Side-chain replacements in an antibody against a YlxP-like protein

The target was a bacterial YlxP-like protein, or possibly one domain of it. Its binding site lay where a helix runs beside a strand, with hydrophobic side chains set among polar and charged ones. The binder was an antibody Fv, made of the variable domains of a heavy chain (HC) and a light chain (LC). No experimental affinity data underlie this account; structures and outcomes alike were predictions.

Target sequence: MIVGIANIKLKFFTPHSLKEKRQIVKSLISKIMQHNVSVAEVGENDKWQLCELGIAAVGSDKKIVDSTFNSILKQIEQDGRAEIIDINIEIL

Starting binder: VH: QVQLVQSGAEVKKPGASVKVSCKASGYLFGWYLIHWVRQAPGQGLEWMGWIDARNGDTNYTQMFQGRVTMTRDTSISTAYMEVSRLRSDDTAVYYCARGQRVRPRSNRMDVWGKGTTVTVSS VL: QSALTQPPSASGSPGQSVTISCTGTSSNIGYGDSVSWYQQHPGKAPKLMIYEVSKRPSGVPDRFSGSKSGNTASLTVSGLQAEDEADYYCSSLDRSNRAVFGGGTKLTVL

This is the structural model for those sequences.
């Protein structure tokens, strides 16, 4: 059993309030959850231009966990509402 | 754990080529740059270039133009740096270092290999 | 000949502060906020201490601080400890995102 964790920092350009930011974050979390992972906002909660997501994935081997995180990162990039400004991934 | 593991020491004659490998583990290789930095004995750090691990694009310092080639193999999370037409003043420790692809202007080489000693002697 | 100029040496006593300068041009240090600082102990790989002029990576003590003014960047090490004795290199990007390093400063803790 392989466990991976990711911390991803995002910057938003379009929201003008915390309410608008939270709508985007909630939408992204919903999409990320479809990869069968645990995900939550874990930082920058009070900032309307910033978000830190924490993600945990489980797989039978490292390749599966890496593929999951790669797919998630590509999904965020293709969504286009957020810029990825930092990526920190650890395989436990 | 995030780490970069480099190939072993090399001894070469002038005019030969050397290819150093840098295997990444513990992170998503294709979402970062790999920098190459060398250090001659008793001297400072000298930046050689970077490779984008996702698409293979390179950016070399002009001093090495035409003599350095950086490549990578994403299937094994490994970057390579080759210096051709070696001279005695290419004797150095060659480091690989992880750089930020998503924010390249941060100049953040945050994980380093232990270095590969290349000795060029006649 | 390094693209960035650092003093070749610096020294201080335990508990004191030392500042290491790094001077470049408007095309590197003066262009954006790309200054980083690296610590290197003998026989070891460099370690990132500061990036984007003043940001510290996780695990770097807050007694390490960075700043810049115009074309000159500074690393300040306060509360000097014996383990701070090392070589320190500044780095910046040029306009083409190529990195350049300073010549290095040997910091001695007296």
């Amino acid at each position: 059993m392989i466990v991976g964790i990711a911390n991803i920092k995002l910057k938003f350009f379009t929201p003008h309030s915390l309410k608008e930011k939270r709508q985007i974050v909630k939408s992204l979390i919903s999409k990320i959850m479809q990869h069968n992972v645990s995900v939550a906002e874990v930082g920058e909660n009070d900032k309307w231009q910033l978000c830190e997501l924490g993600i945990a994935a489980v797989g039978s081997d490292k390749k599966i966990v890496d593929s999951t995180f790669n797919s998630i990162l590509k999904q965020i990039e293709q969504d286009g509402r957020a810029e990825i400004i930092d990526i920190n991934i650890e395989i436990l | 754990q995030v780490q970069l593991v480099q190939s072993g020491a090399e001894v070469k004659k002038p005019g030969a080529s050397v290819k150093v490998s840098c295997k990444a583990s513990g992170y998503l290789f294709g979402w970062y740059l790999i920098h190459w930095v060398r250090q001659a004995p008793g001297q400072g750090l000298e930046w050689m270039g970077w490779i984008d691990a996702r698409n293979g694009d390179t950016n070399y310092t002009q001093m090495f133009q035409g003599r350095v080639t950086m490549t990578r193999d994403t299937s094994i999370s490994t970057a390579y740096m080759e210096v051709s037409r070696l001279r005695s003043d290419d004797t150095a420790v060659y480091y690989c270092a992880r750089g930020q692809r998503v924010r390249p202007r941060s100049n953040r080489m945050d994980v380093w290999g232990k270095g590969t000693t290349v000795t060029v002697s006649s | 000949q390094s693209a960035l100029t650092q003093p070749p040496s610096a020294s201080g006593s335990p508990g004191q502060s030392v500042t290491i300068s790094c001077t470049g041009t408007s095309s590197n240090i003066g262009y954006g906020d790309s200054v980083s600082w690296y610590q290197q102990h003998p026989g070891k790989a460099p370690k990132l201490m500061i990036y984007e002029v003043s940001k510290r990576p996780s695990g770097v003590p807050d007694r390490f601080s960075g700043s810049k003014s115009g074309n000159t960047a500074s690393l300040t090490v306060s509360g000097l400890q014996a383990e701070d004795e090392a070589d320190y290199y500044c780095s910046s990007l040029d306009r083409s995102n190529r990195a350049v390093f300073g010549g290095g400063t040997k910091l001695t803790v007296l």

Numbering is sequential along each chain, and residues without an HC or LC prefix belong to the target. At the start, HC L28 and HC W31 of CDR-H1 lay against the helix and neighbouring strand, while HC R54 of CDR-H2 formed a salt bridge with E77. CDR-H3 met the strand at I84, I85 and D86. Each round introduced one or more replacements into the best design so far, called the template, and was judged against it.

Round 1 assessed HC V102->L, and the variant was predicted to bind less strongly than the template. The CDR-H3 valine had rested against I84 and I85. Leucine is just as hydrophobic but reaches farther and branches at a different carbon, so it may have fitted poorly. The variant could not be placed reliably on the target, which left its contacts unknown.

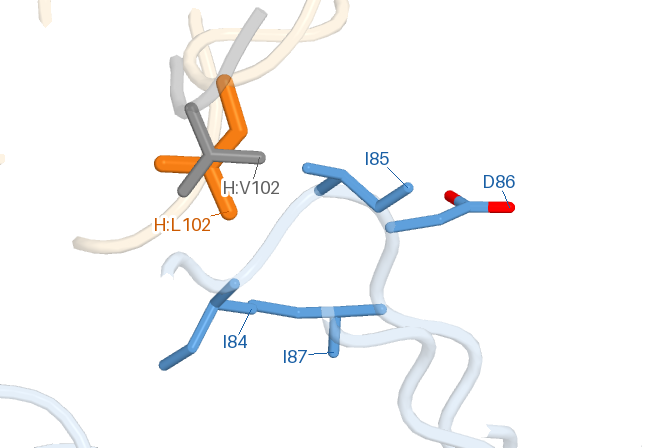
HC V102->L beside I84, I85, D86 and I87, with the old side chain gray, the new one orange and target residues blue. These views use one predicted model apiece and draw its polar contacts as dashes; the discussion ignores those that don't recur across predictions.

In round 2, HC R108->Y was predicted to be about neutral for binding. The arginine, also in CDR-H3, had formed a salt bridge with D86, whereas the uncharged tyrosine found no lasting partner. The bridge apparently contributed little in this setting, as can happen when charged groups are nearly as well served by water. The template stayed unchanged.

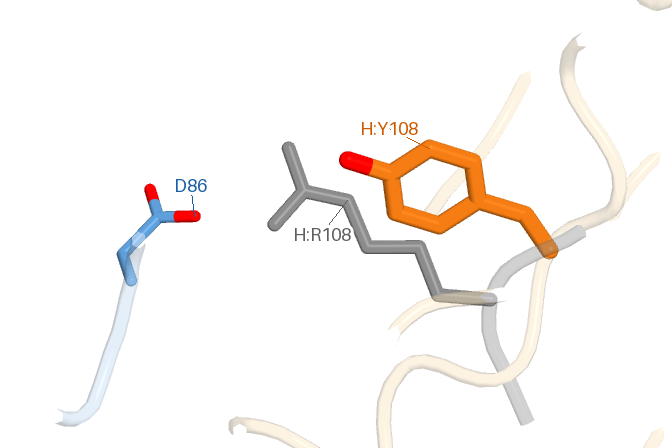
HC R108->Y near D86.

With HC Y32->E in round 3, the binder was predicted to hold the target far more tightly. The CDR-H1 tyrosine had packed against I87 and hydrogen-bonded to its backbone, while glutamate only grazed that residue. Elsewhere, HC G26 gained a backbone-to-backbone hydrogen bond with I91, and HC V102 lost contact with I84. Removing the ring may have let the loop settle differently, but the contacts did not readily explain so large a gain. This variant became the template.

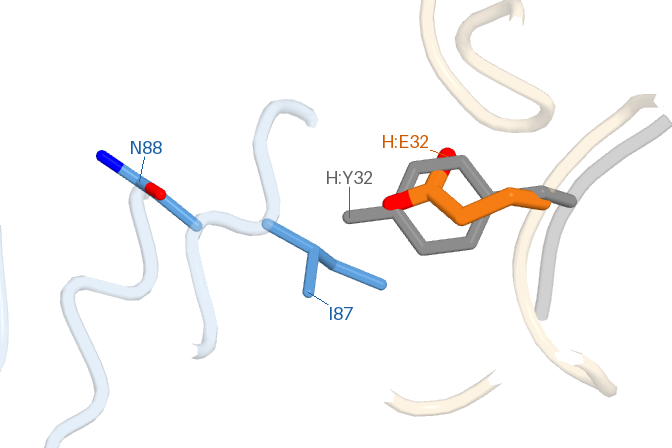
HC Y32->E beside I87 and N88.

Round 4 combined HC Y27->R + LC S58->R, which was expected to make the binder superior to the template. HC Y27 had only brushed D66 and I89, and its replacement packed against S67. In CDR-L2, the serine had lacked a steady partner, but arginine reached I5 and E90 and formed a salt bridge with the latter.

The whole pose shifted as well. The HC Q1 backbone hydrogen-bonded to K62, HC V2 met I91 and HC L28 met N70, while the HC G26 bond to I91 and the HC V102 contact with I85 disappeared. The new charge pair was a plausible contributor, although this round could not separate the replacements. Both were carried forward.

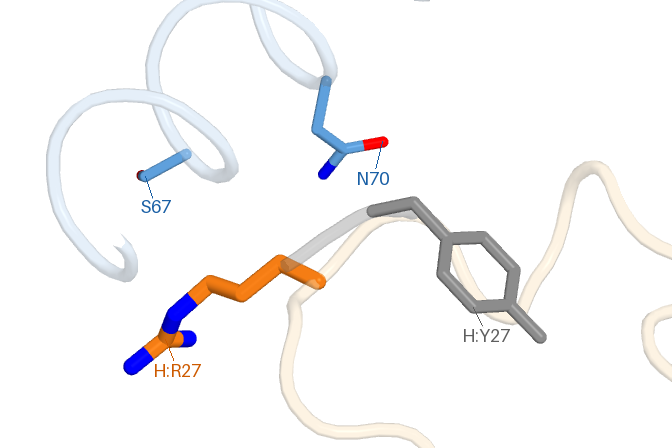
HC Y27->R with S67 and N70, the old binder superimposed on the new pose.

Round 5 assessed HC G26->P, giving a variant predicted to bind less strongly than the template. Glycine had made only glancing contact with D66, and proline did little more with K63 and D66. Nearby, HC Q1 lost its bond to K62 and HC V2 parted from I91. Proline restricts the backbone far more than glycine and may have displaced the start of the chain.

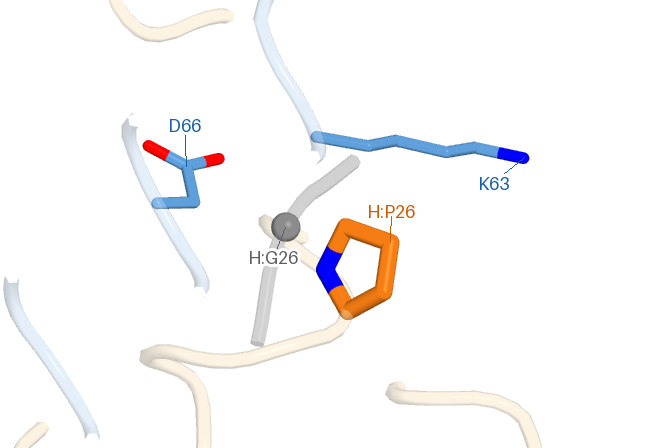
HC G26->P near K63 and D66.

In round 6, HC R103->K made essentially no difference to predicted binding. Both long, positive side chains packed against D86 from CDR-H3, suggesting that arginine's guanidinium group had no special role there. HC V102 regained I85, while HC V2 lost I91. The template kept its arginine.

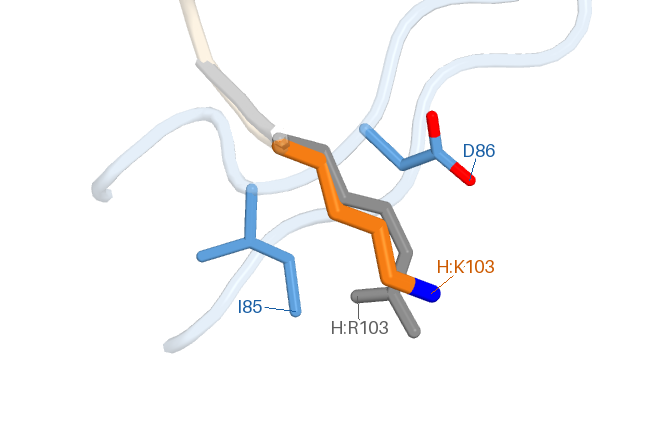
HC R103->K beside I85 and D86.

With HC L28->W in round 7, modelled binding was far looser. Leucine had nestled against F69, N70 and I89, between helix and strand. No dependable pose emerged for the tryptophan variant, so a clash could only be inferred, but a rigid double ring was probably too large for that space.

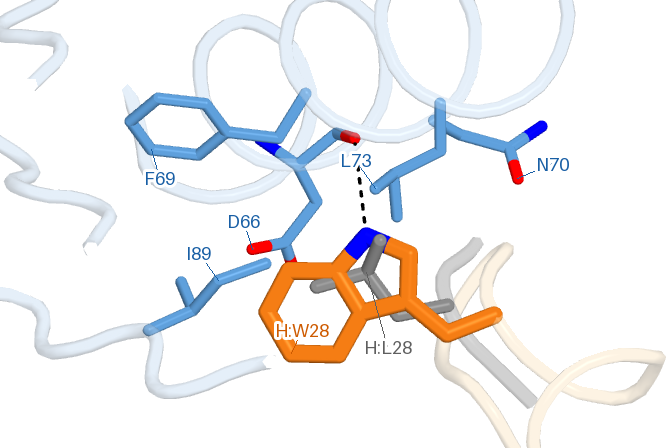
HC L28->W among D66, F69, N70, L73 and I89.

Round 8 paired HC G26->V + HC R103->G and was expected to leave the binder far inferior to the template. The original residues had both been near aspartates, HC G26 grazing D66 and HC R103 lying against D86. The variant's placement was uncertain. Valine could have constrained CDR-H1, as was suspected for proline, while glycine removed a contacting side chain and could have loosened CDR-H3. Either or both might have been responsible.

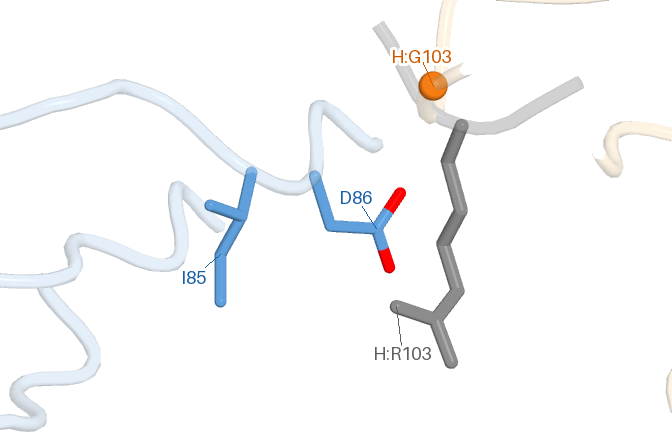
HC R103->G near I85 and D86, the variant superimposed on the earlier design's pose.

Round 9 assessed HC L28->M + LC Y51->N, and the variant was predicted to bind less strongly than the template. Methionine kept N70 and I89 but exchanged F69 for L73. In the LC framework, tyrosine had lightly touched N88, and asparagine made no persistent contact. The HC Q1 and HC V2 contacts with K62 and I91 also vanished. An unbranched chain may have filled leucine's space less well, though the LC replacement could also have mattered.

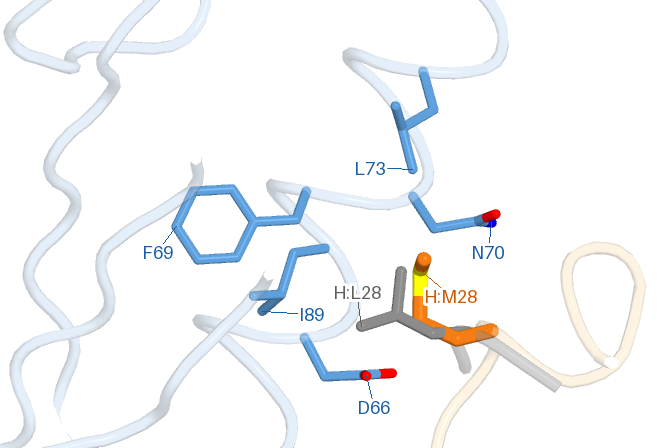
HC L28->M among D66, F69, N70, L73 and I89.

In round 10, HC V102->M was predicted to hinder binding greatly. In this template, valine packed against D86 and I87. Methionine lay against I85 instead, and HC R103 came close to K9, bringing positive charges together. Taken with round 1, this suggested that longer side chains here disturbed the seating of CDR-H3.

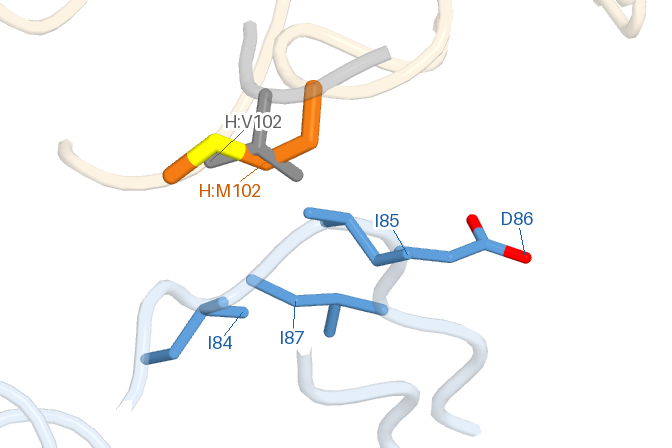
HC V102->M beside I84, I85, D86 and I87.

With HC W31->Y + HC R103->N in round 11, predicted binding was much like that of the template. Tryptophan had hydrogen-bonded to N70 and covered L73, K74, E77, I84 and I87. The smaller tyrosine retained L73, E77 and I87 and made its hydrogen bond to E77. Asparagine preserved the packing on D86 and added a hydrogen bond to it. HC V102 picked up I84 and I85, while HC V2 lost I91 and HC L28 lost F69. Gains and losses may have balanced, and neither replacement was kept.

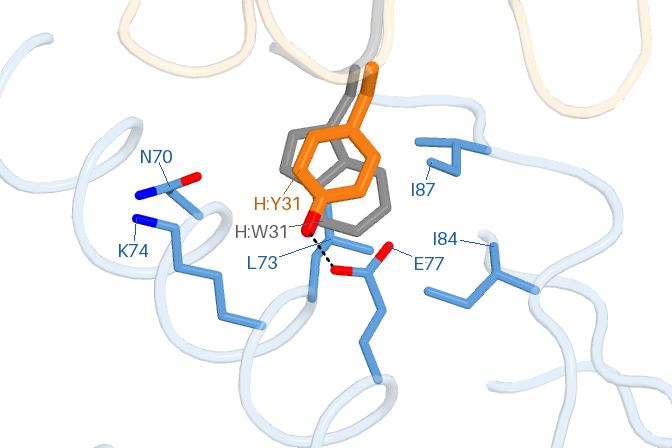
HC W31->Y among N70, L73, K74, E77, I84 and I87.

Round 12 introduced HC W31->Q + HC R103->V, which was expected to make the binder far inferior to the template. No trustworthy pose was available for comparing contacts. Glutamine can form hydrogen bonds but lacks a broad ring to cover L73 and I87, and valine offers no polar group to D86. The contrast with round 11 suggested a need for an aromatic at HC 31, a polar residue at HC 103, or both.

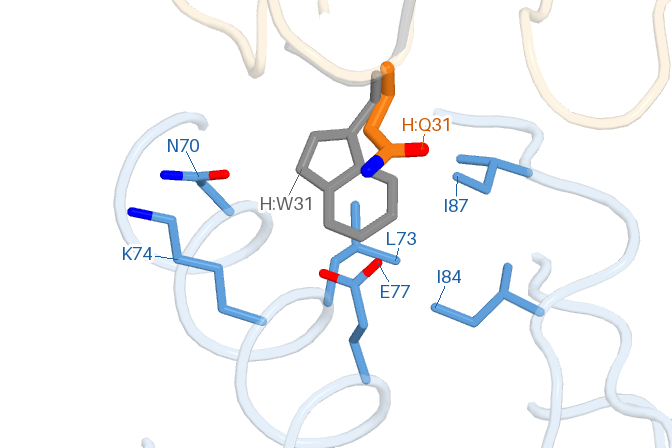
HC W31->Q among N70, L73, K74, E77, I84 and I87, the variant superimposed on the earlier design's pose.

Round 13 assessed LC R58->L, and this variant was predicted to bind less strongly than the template. Leucine still packed against E90 but could not form a salt bridge, and it did not reach I5. HC Q100 gained a hydrogen bond to the I87 backbone, while HC V2 lost I91. Nonpolar contact with E90 seemed a poor substitute for the charge pair.

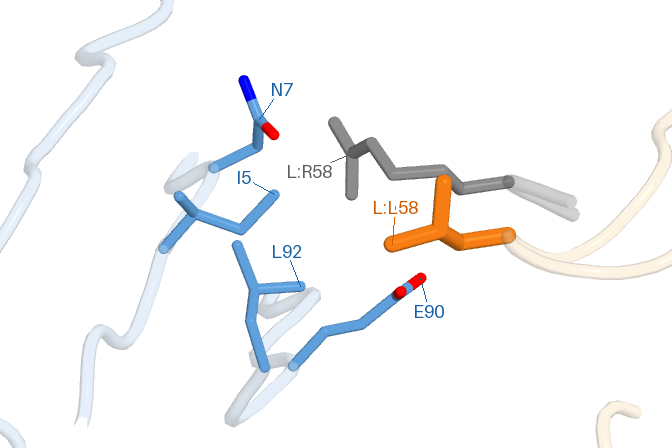
LC R58->L near I5, N7, E90 and L92.

In round 14, HC L28->T was predicted to hinder binding severely. Threonine touched N70, L73 and I89 but missed F69, and HC W31 lost both its hydrogen bond to N70 and its packing on K74. A short, partly polar side chain probably underfilled this hydrophobic space and unsettled the nearby tryptophan. The failure of larger, unbranched and smaller substitutes pointed to a close match with leucine's shape.

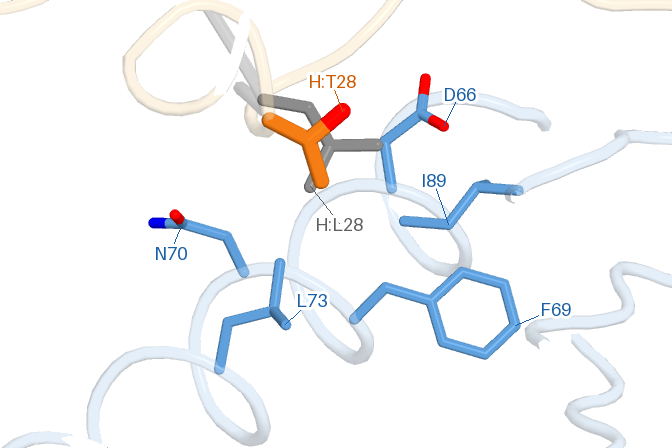
HC L28->T among D66, F69, N70, L73 and I89.

With HC Q100->N in round 15, the binder was predicted to hold the target more tightly. The CDR-H3 glutamine had scarcely reached I87. Asparagine, shorter by one methylene, hydrogen-bonded to both D86 and the I87 backbone, while HC R108 gave up its own bond to that backbone. The shorter chain evidently positioned the same amide group better, and it may have had less flexibility to lose on binding. This variant became the template.

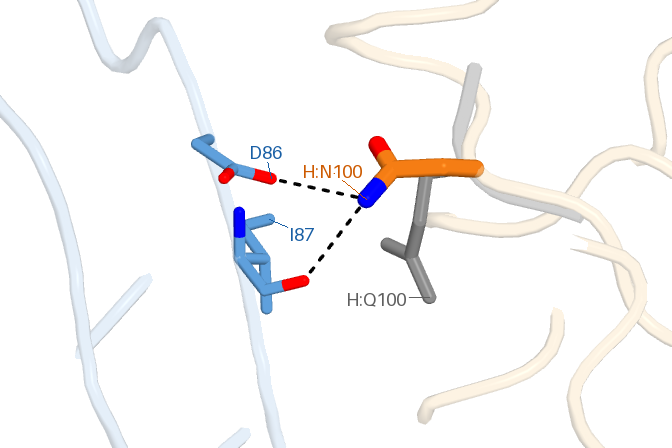
HC Q100->N beside D86 and I87.

Round 16 combined HC V102->L + HC R103->K and was expected to leave the binder inferior to the template. Leucine added I84 and I85 to valine's contacts with D86 and I87, and lysine stayed against D86 but approached the like-charged K9. HC Q1 gained a backbone-to-backbone bond with I91, and LC E52 moved away from the like-charged D86. However, HC N100 lost its bond to the I87 backbone and HC R108 its salt bridge with D86.

On earlier templates, leucine alone had lowered predicted binding and lysine alone had not, making leucine the likelier cause. Its wider packing seemed to come at the expense of the loop's polar contacts.

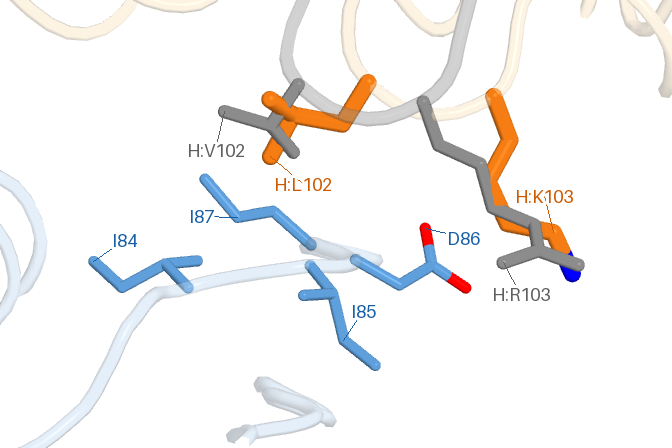
HC V102->L + HC R103->K beside I84, I85, D86 and I87.

Round 17 assessed LC R58->K, and the variant was predicted to bind less strongly than the template. Lysine kept the positive charge and the packing on E90, yet formed no salt bridge. LC E52 again drew away from D86, without making up the difference. Charge alone appeared insufficient, and the reach and planar shape of arginine's guanidinium group probably mattered.

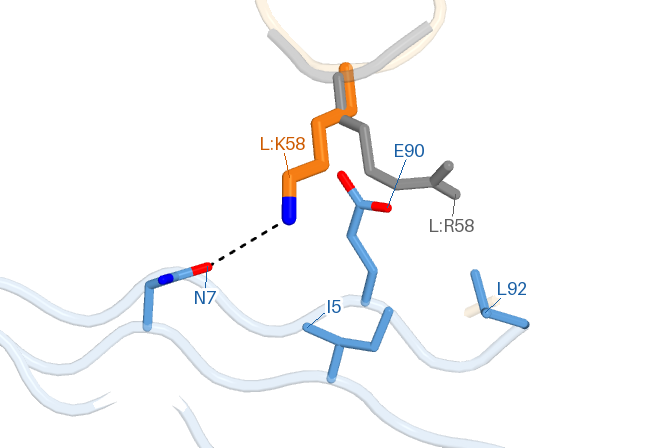
LC R58->K near I5, N7, E90 and L92.

In round 18, LC R58->G was predicted to hinder binding. With no side chain, glycine made only marginal contact with E90 and lost both the packing and the salt bridge. Leucine, lysine and glycine differ widely, so the missing bridge was the simplest common explanation for their results.

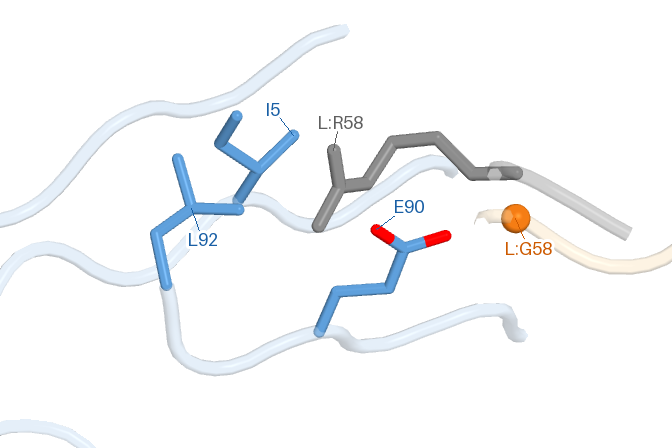
LC R58->G near I5, E90 and L92.

The best design overall came from round 15 and carried HC Y27->R + HC Y32->E + HC Q100->N + LC S58->R. It was predicted to bind far more strongly than the starting antibody, and its interface was modelled with confidence. That interface included hydrogen bonds from the HC R27 and HC L28 backbones to D66, and from HC R98 to the I89 backbone. Like charges remained close between LC E52 and D86 and between LC K55 and K9.

Final binder: VH: QVQLVQSGAEVKKPGASVKVSCKASGRLFGWELIHWVRQAPGQGLEWMGWIDARNGDTNYTQMFQGRVTMTRDTSISTAYMEVSRLRSDDTAVYYCARGNRVRPRSNRMDVWGKGTTVTVSS VL: QSALTQPPSASGSPGQSVTISCTGTSSNIGYGDSVSWYQQHPGKAPKLMIYEVSKRPRGVPDRFSGSKSGNTASLTVSGLQAEDEADYYCSSLDRSNRAVFGGGTKLTVL

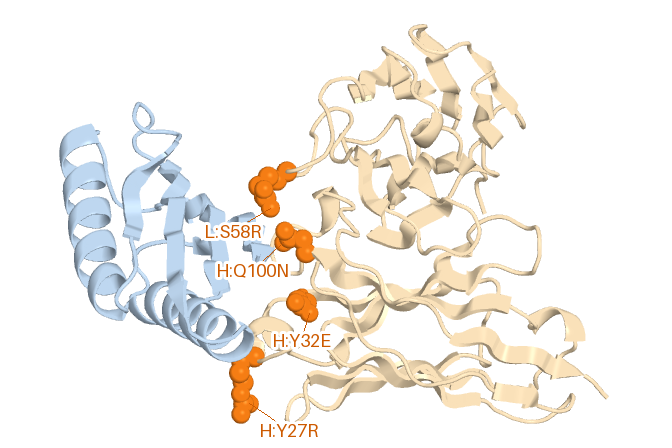
The whole final complex, with the target pale blue, the binder pale orange and the side chains that differ from the start shown as orange spheres.

On the helix side of this target, the predictions favored leucine at HC 28, filling the space by F69 and I89, and an aromatic at HC 31 over L73 and I87. Tryptophan served there, and tyrosine was tolerated alongside asparagine at HC 103. The HC R54 salt bridge with E77 was present in the starting and final designs but was never tested.

Along the strand, the predictions favored a short amide at HC 100 to bond with D86 and the I87 backbone, a compact valine at HC 102, and arginine at LC 58 to pair with E90. HC 103 accepted several polar side chains against D86. Glutamate was much preferred to tyrosine at HC 32, for unclear reasons, and arginine at HC 27 was supported only as part of a pair. The changes to avoid, on these predictions, were restricting the glycine at HC 26, reshaping the leucine at HC 28, lengthening HC 102 and giving up the salt bridge to E90.